A helix rich in glutamate lies beside a strand rich in tyrosine, and a binder approaching them faces two kinds of chemistry at once. Carboxylates give up their water reluctantly, while aromatic rings offer broad, largely nonpolar faces. Which side chains suit such a surface?

The target is a YCII-related domain-containing protein from Propionimicrobium: MKYYAVEYTYRSDADVAATRPAHRKYLASLRDQGKLLGGGPLIDAAASALIIFKASDEKDCEEMIGKDPMQTEGVMEYYSITEWNPVTRDFDVES

The starting binder is a nanobody: QVQLVESGGGLVQAGGSLRLSCAASGAIDSIKQITWFRQAPGKEREFVAAVTLRSDITTYLPSVKGRFTISRDNAKNTVYLQMSSLKPEDTAVYYCGGNPGYGLGRVEGVDYWGQGTQVTVSS

The two are predicted to dock like this:
């Protein structure tokens, strides 16, 4: 299994807030399956989010993105997929 | 290095159907998705639908979702846009674009364009 840093950029004319509840439910389901390490909006960046997927390859990551309500409802303008090596991480630590 | 040729446009009455084709040739492995755009007179190019060439993930403009279907014939390197329940508002020149990334509605991310095919929907 590999890790993928995925950045979403949303269309400026899309109602992202209308889709966000379904999107959060989808991300929660992926987290429960061990396929998501984290996700959330990027601060000080126009309408964008960072999501870290755990996937077998880039195609598997594309398929998970394809099922996201943000994709199926057509609110995304662009996304990128970059394989990520989490040499140092601390997502499991409560603060 | 990628050529895209649209066909299948024409005149159709409201409520009718058309199937557009986008035939791709050349270095097709250099693109990750094919996207349909349309441009009505006096307006900017508008995203209509996209398909990823590796995973066949489809995305639609909300106003055409349920009426338009994008599909592929990999053996012919051809992407189709099946348009049904057509409205006068769908009148436009339809373009297919080849994108090396995942830009779904971004004109500037498209490296290759076809010449366009006219769709006219009469009332």
């Amino acid at each position: 299994m590999k890790y993928y840093a995925v950045e979403y950029t949303y269309r400026s004319d899309a109602d992202v807030a209308a889709t966000r509840p379904a999107h959060r439910k989808y991300l929660a389901s992926l987290r429960d399956q061990g396929k998501l390490l984290g996700g959330g909006p990027l601060i000080d960046a126009a309408a964008s989010a960072l999501i870290i997927f755990k996937a077998s390859d880039e195609k598997d990551c594309e398929e998970m993105i394809g099922k996201d309500p943000m994709q199926t409802e057509g609110v995304m303008e662009y996304y990128s997929i970059t394989e990520w090596n989490p040499v140092t991480r601390d997502f499991d630590v409560e603060s | 290095q990628v050529q895209l040729v649209e066909s299948g446009g024409g005149l159709v009455q409201a409520g009718g159907s058309l199937r557009l084709s986008c035939a791709a040739s050349g270095a097709i492995d250099s693109i990750k998705q094919i996207t349909w755009f349309r441009q009505a007179p006096g307006k900017e190019r508008e995203f209509v639908a996209a398909v990823t060439l590796r995973s066949d993930i489809t995305t639609y403009l909300p106003s055409v979702k349920g009426r338009f279907t994008i599909s592929r014939d990999n053996a012919k390197n051809t992407v189709y846009l099946q348009m049904s329940s057509l409205k006068p508002e769908d009148t436009a020149v339809y373009y297919c674009g080849g994108n090396p990334g995942y830009g779904l509605g971004r004109v500037e991310g498209v490296d290759y364009w076809g010449q366009g095919t006219q769709v006219t929907v009469s009332s």

Every structure and every effect on binding here comes from a prediction model's assessment of the interface, and none is measured. Numbering is sequential along each chain, with no antibody scheme. All changes are in the binder, and each variant is compared with the baseline, the best design so far.

Problem. What does S55N, in CDR2, do to the starting design?

Solution. Predicted affinity is lower. Neither the serine version nor the asparagine version can be placed reliably on the target, so contacts cannot explain the difference. Ser55 stays.

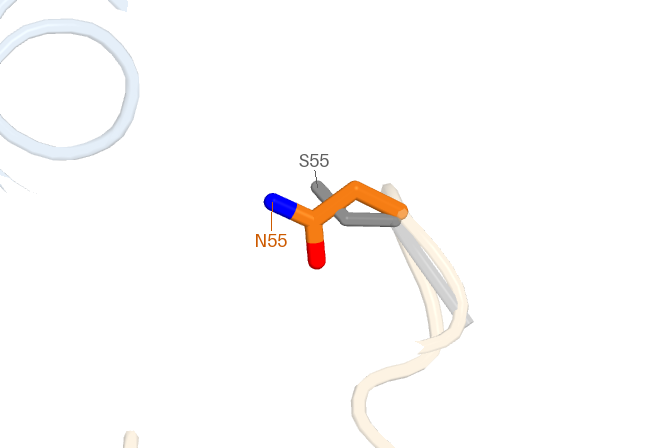
S55N, with the old binder laid onto the new pose and no target residue near enough to draw; close-ups show the old side chain gray, the new orange and target residues blue. Throughout, dashed lines are the polar contacts of just the one model drawn; a bond that most other predictions lack is treated as absent in the text.

Problem. How does I57N, also in CDR2, compare?

Solution. The modelled interaction gets stronger. With Ile57 the pose is uncertain, whereas Asn57 hydrogen-bonds to the backbone of target Glu62 and rests against target Gly66. Glycine leaves the helix backbone exposed, which may suit a compact neighbor. I57N joins the baseline.

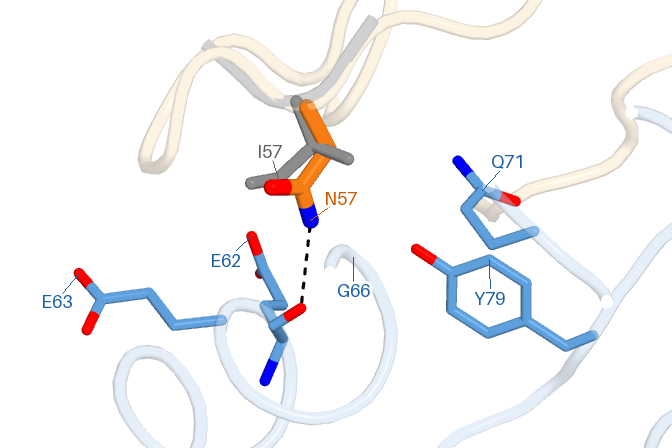
I57N beside target Glu62, Glu63 and Gly66.

Problem. What follows from G105Y in CDR3?

Solution. This variant is superior by the score and becomes the baseline. Gly105 makes a backbone-to-backbone hydrogen bond with target Glu77. Tyr105 keeps it and also lies against target Arg11. Aromatic rings pair well with arginine's flat, charged end, so the added contact plausibly accounts for the gain.

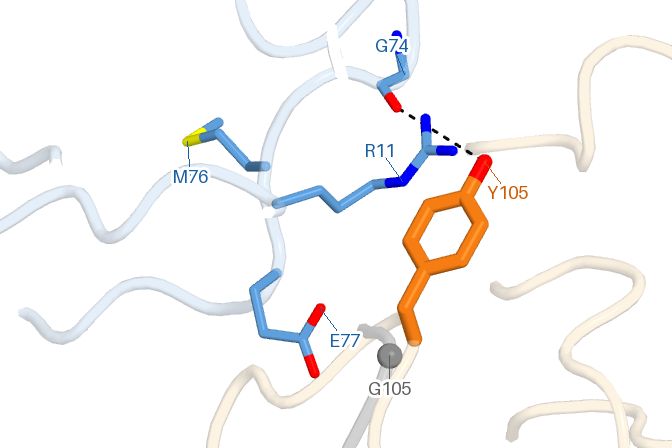
G105Y with target Arg11, Met76 and Glu77.

Problem. What is the effect of R106G, one position along?

Solution. Predicted affinity is much lower. Arg106 leans against target Glu77 and Tyr78, and with glycine the model no longer settles on a pose. Removing the side chain probably both uncovers that part of the strand and loosens the loop. Arg106 is kept.

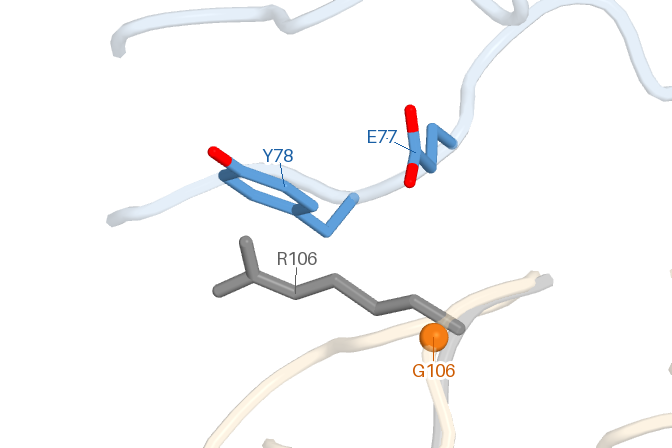
R106G near target Glu77 and Tyr78.

Problem. How does the binder respond to N57R?

Solution. The modelled interaction gets far weaker. Asn57 touches the target helix at Glu62 and Gly66, but the arginine variant has no dependable placement. A positive charge might seem suited to an acidic helix, yet so long a side chain may not fit here. Asn57 remains.

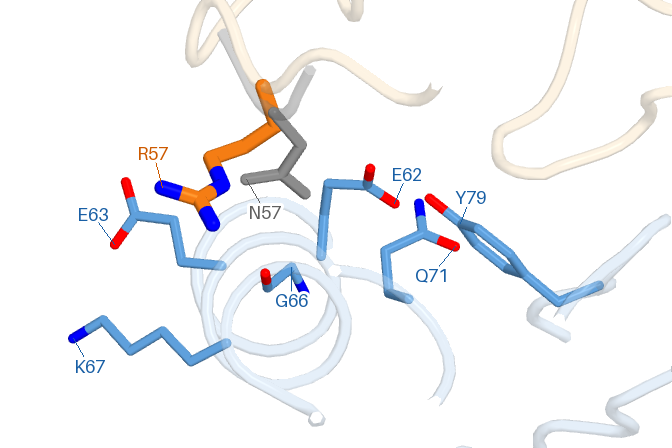
N57R among target Glu62, Glu63, Gly66 and Lys67.

Problem. And N57K?

Solution. It is markedly inferior by the score and is set aside. Again a defined pose, with Asn57 bonded to the backbone of target Glu62, gives way to an uncertain one. Two long cations behaving alike suggests that length, charge or both are unwelcome at this position.

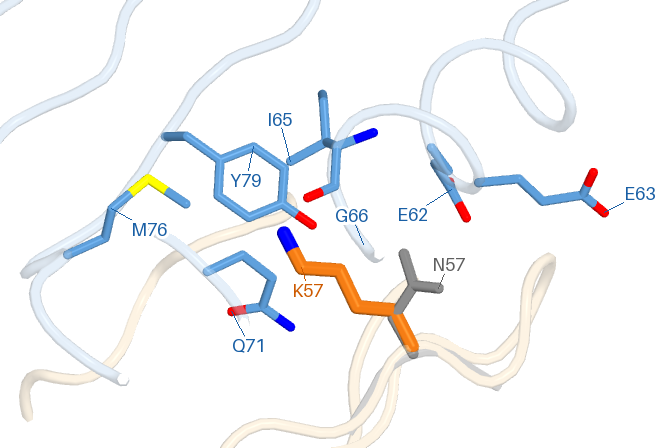
N57K laid onto the baseline pose, near target Glu62, Glu63 and Gly66.

Problem. What happens with R54K in CDR2?

Solution. Predicted affinity is far lower, so Arg54 stays. The arginine sits against target Glu58 and Glu62 and forms salt bridges with both, while the lysine variant cannot be positioned with confidence. Lysine keeps the charge, but its single amino group is probably less able than a broad guanidinium to span two carboxylates.

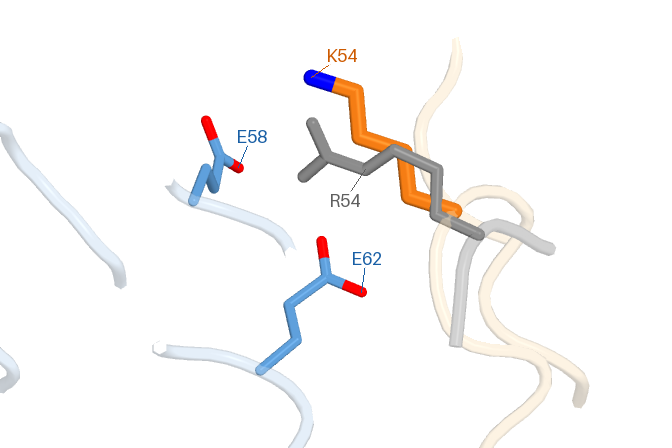
R54K with target Glu58 and Glu62.

Problem. How does N57V fare?

Solution. The modelled interaction gets stronger, and Val57 enters the baseline. Asparagine's hydrogen bond to target Glu62 and contact with target Gly66 give way to valine resting on target Glu63. Binder Arg54 also loses its close packing against Glu62. The hydrogen bond is evidently dispensable. Compactness may matter more than polarity, since asparagine and valine are both shorter than arginine and lysine and smaller than the original isoleucine.

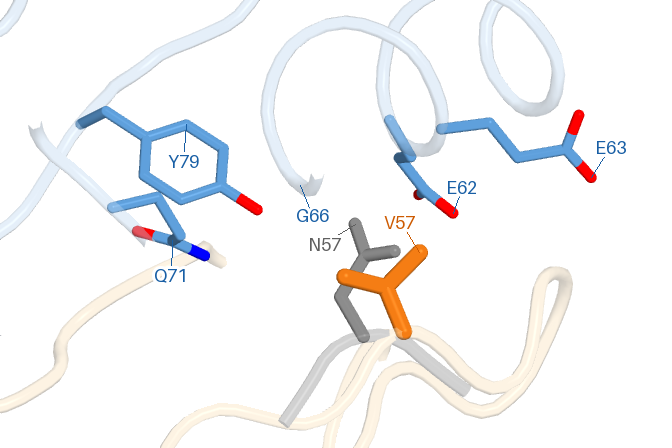
N57V near target Glu62, Glu63 and Gly66.

Problem. What does R54L do?

Solution. The variant is far inferior by the score, and Arg54 is retained. Like arginine, leucine contacts target Glu58 and Lys59, and it adds Glu62, but it cannot form the two salt bridges.

The rest of the interface shifts too. Binder Thr52 and the Ser55 backbone gain hydrogen bonds to target Glu62, and Val57 moves from target Glu63 to Gly66. In CDR3, Tyr102 loses its backbone bond to target Tyr79, and Leu104 loses contact with that residue. The new bonds apparently cannot make up for the lost charge pairing and strand contacts.

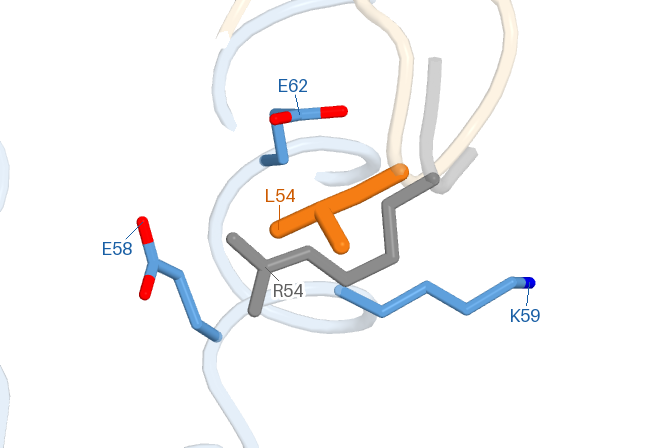
R54L with target Glu58, Lys59 and Glu62.

Problem. What comes of G109L in CDR3?

Solution. Predicted affinity is higher, and the change is carried forward. Gly109 has no lasting contact with the target, whereas Leu109 reaches target Tyr78. Binder Leu104 also settles against target Glu77 and Tyr78, giving up a backbone hydrogen bond with Glu77. Two leucines sheltering an aromatic ring is a likely source of the gain.

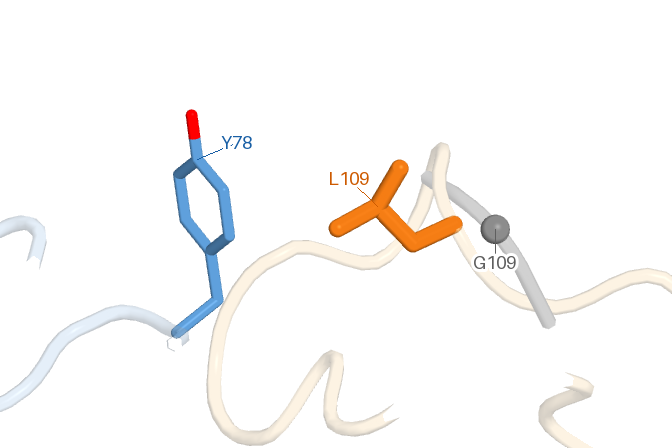
G109L beside target Tyr78.

Problem. How does G103V, in the same loop, compare?

Solution. The modelled interaction gets much weaker, so Gly103 stays. Glycine and valine alike only graze target Glu77 and Tyr78. Around them, binder Leu104 leaves its snug position on those residues and regains the backbone bond with Glu77, while binder Ser55 loses contact with target Glu63. Glycine may allow a loop shape that branched valine resists.

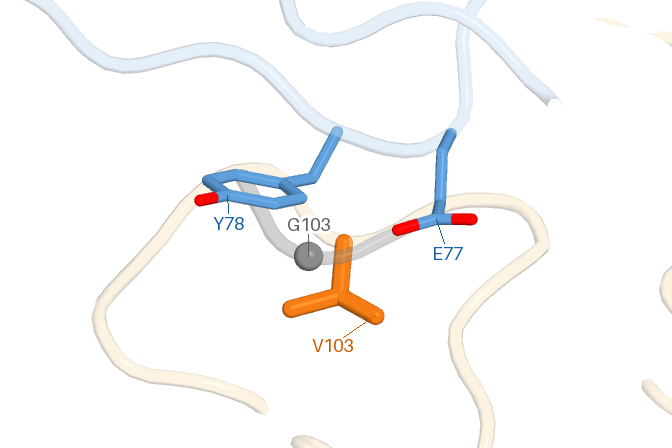
G103V near target Glu77 and Tyr78.

Problem. What is the result of T52S in CDR2?

Solution. Predicted affinity is lower, and Thr52 is kept. Threonine rests against target Glu62, while serine hydrogen-bonds to it. Meanwhile binder Arg54 loses both salt bridges and its packing against target Glu58. Threonine's methyl group may help preserve the arrangement that arginine needs, and one new hydrogen bond seems a poor trade.

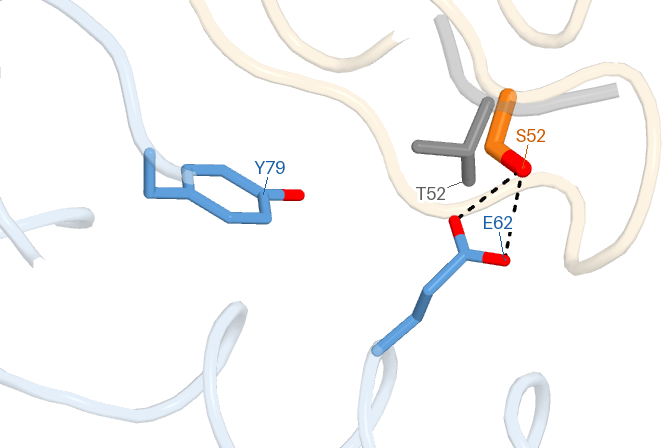
T52S with target Glu62 and Tyr79.

Problem. How does Y102L in CDR3 turn out?

Solution. It is greatly inferior by the score and is dropped. Tyr102 hydrogen-bonds to target Glu58 and Glu62, nestles against target Glu62, Tyr79 and Ile81, and pairs its backbone with that of Tyr79. With leucine the pose becomes uncertain. Tyrosine appears to tie helix and strand together, though this change cannot separate the value of its hydroxyl from that of its ring.

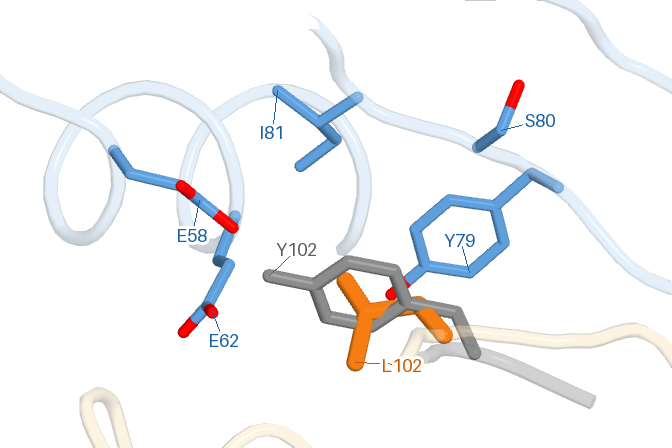
Y102L laid onto the baseline pose, with target Glu58, Glu62, Tyr79 and Ile81.

Problem. What about E108V, further along CDR3?

Solution. The modelled interaction gets weaker, so Glu108 remains. Neither side chain touches the target consistently, and the contacts leave this result unexplained.

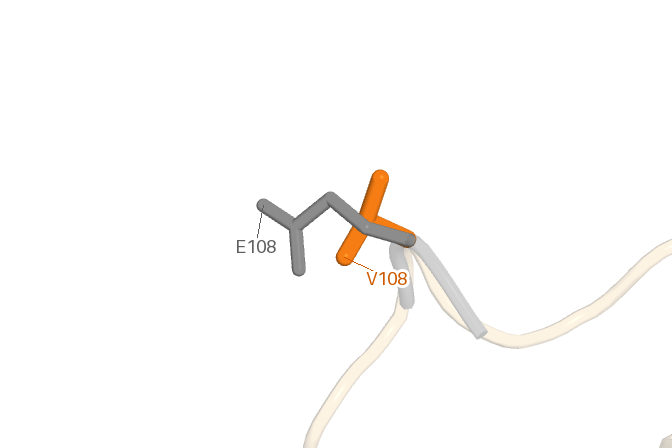
E108V, with no target residue near enough to draw.

Problem. What does S55E do in CDR2?

Solution. Predicted affinity is much lower. Ser55 hydrogen-bonds to target Glu62 and fits against both it and Glu63, whereas the glutamate variant finds no reliable pose. A longer, negative side chain would plausibly crowd these acids and be repelled by them. Serine is retained.

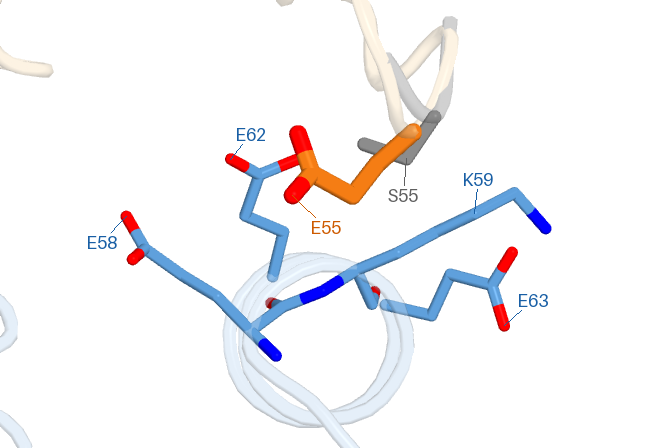
S55E laid onto the baseline pose, near target Glu62 and Glu63.

Problem. How does R54K fare now that the baseline has Val57 and Leu109?

Solution. It is again far inferior by the score, and Arg54 stays. This time there is a pose to inspect: arginine's salt bridges to target Glu58 and Glu62 vanish, and lysine only brushes target Lys59 and Glu62. Binder Leu104 also trades its packing on target Glu77 and Tyr78 for the backbone bond with Glu77. Together with the leucine variant, this suggests that the position needs arginine's shape as well as its charge.

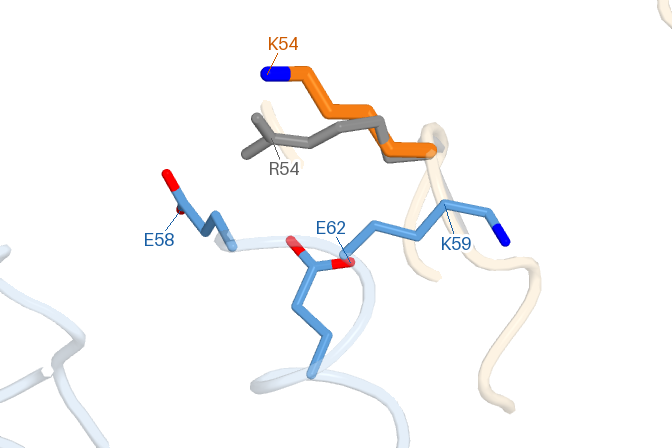
R54K with target Glu58, Lys59 and Glu62.

Problem. What does S55N do on this baseline?

Solution. The modelled interaction gets far weaker, and Ser55 is kept. Serine's hydrogen bond to target Glu62 and fit against Glu63 give way to an unresolved pose. Asparagine is neutral, so repulsion cannot explain both this variant and S55E. Limited room for anything larger than serine would account for both.

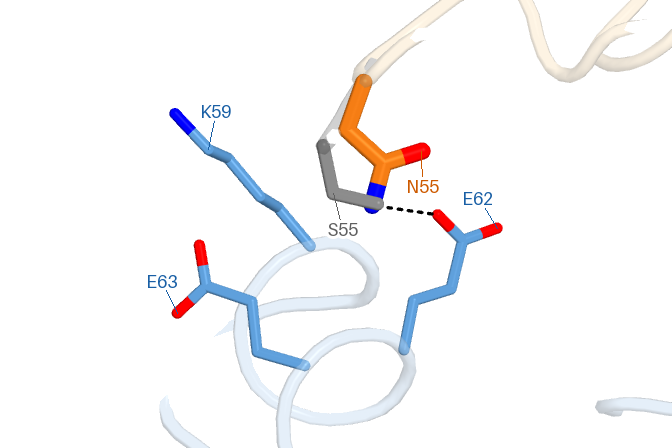
S55N near target Lys59, Glu62 and Glu63.

The best design overall combines I57V+G105Y+G109L. It is far superior to the start by the score, and its interface is predicted with confidence.

Its sequence is: QVQLVESGGGLVQAGGSLRLSCAASGAIDSIKQITWFRQAPGKEREFVAAVTLRSDVTTYLPSVKGRFTISRDNAKNTVYLQMSSLKPEDTAVYYCGGNPGYGLYRVELVDYWGQGTQVTVSS

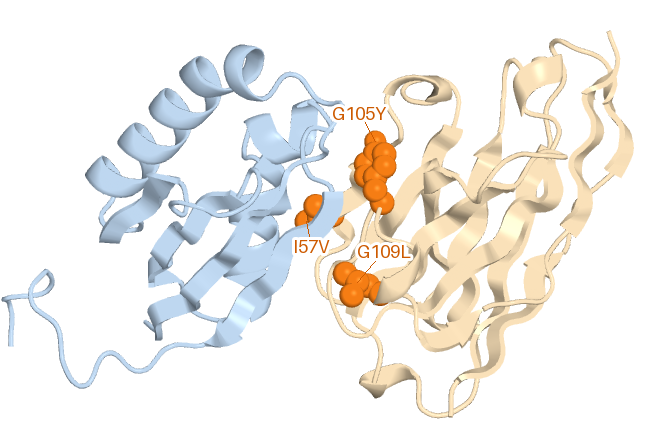
The final complex, target pale blue and binder pale orange, with side chains that differ from the start as orange spheres.

At the target's acidic helix, the predictions favor precisely shaped partners: binder Arg54 bridging Glu58 and Glu62, a small hydroxyl at Ser55, threonine at 52, and compact Val57 against Glu63. Binder Tyr102 links this helix to the strand, bonding to both bridged glutamates while lying against target Tyr79 and Ile81. Binder Lys32, Thr59 and Lys65 add polar contacts with target Glu58, Gln71 and Thr72 respectively, though no variant tests them.

Along the strand, the predictions favor backbone pairing with target Glu77 and Tyr79, backed by large side chains. Binder Leu104, Arg106 and Leu109 gather around target Tyr78, and binder Tyr105 meets target Arg11.

They disfavor lysine or leucine at binder position 54, larger residues at 55, long cations at 57, and trimming the side chains at 52, 102 or 106. Gly103 and Glu108 also score better than valine replacements despite little or no direct contact. In these models, an acidic surface does not reward positive charge everywhere, and an extra hydrogen bond is worth less than keeping the surrounding contacts in place.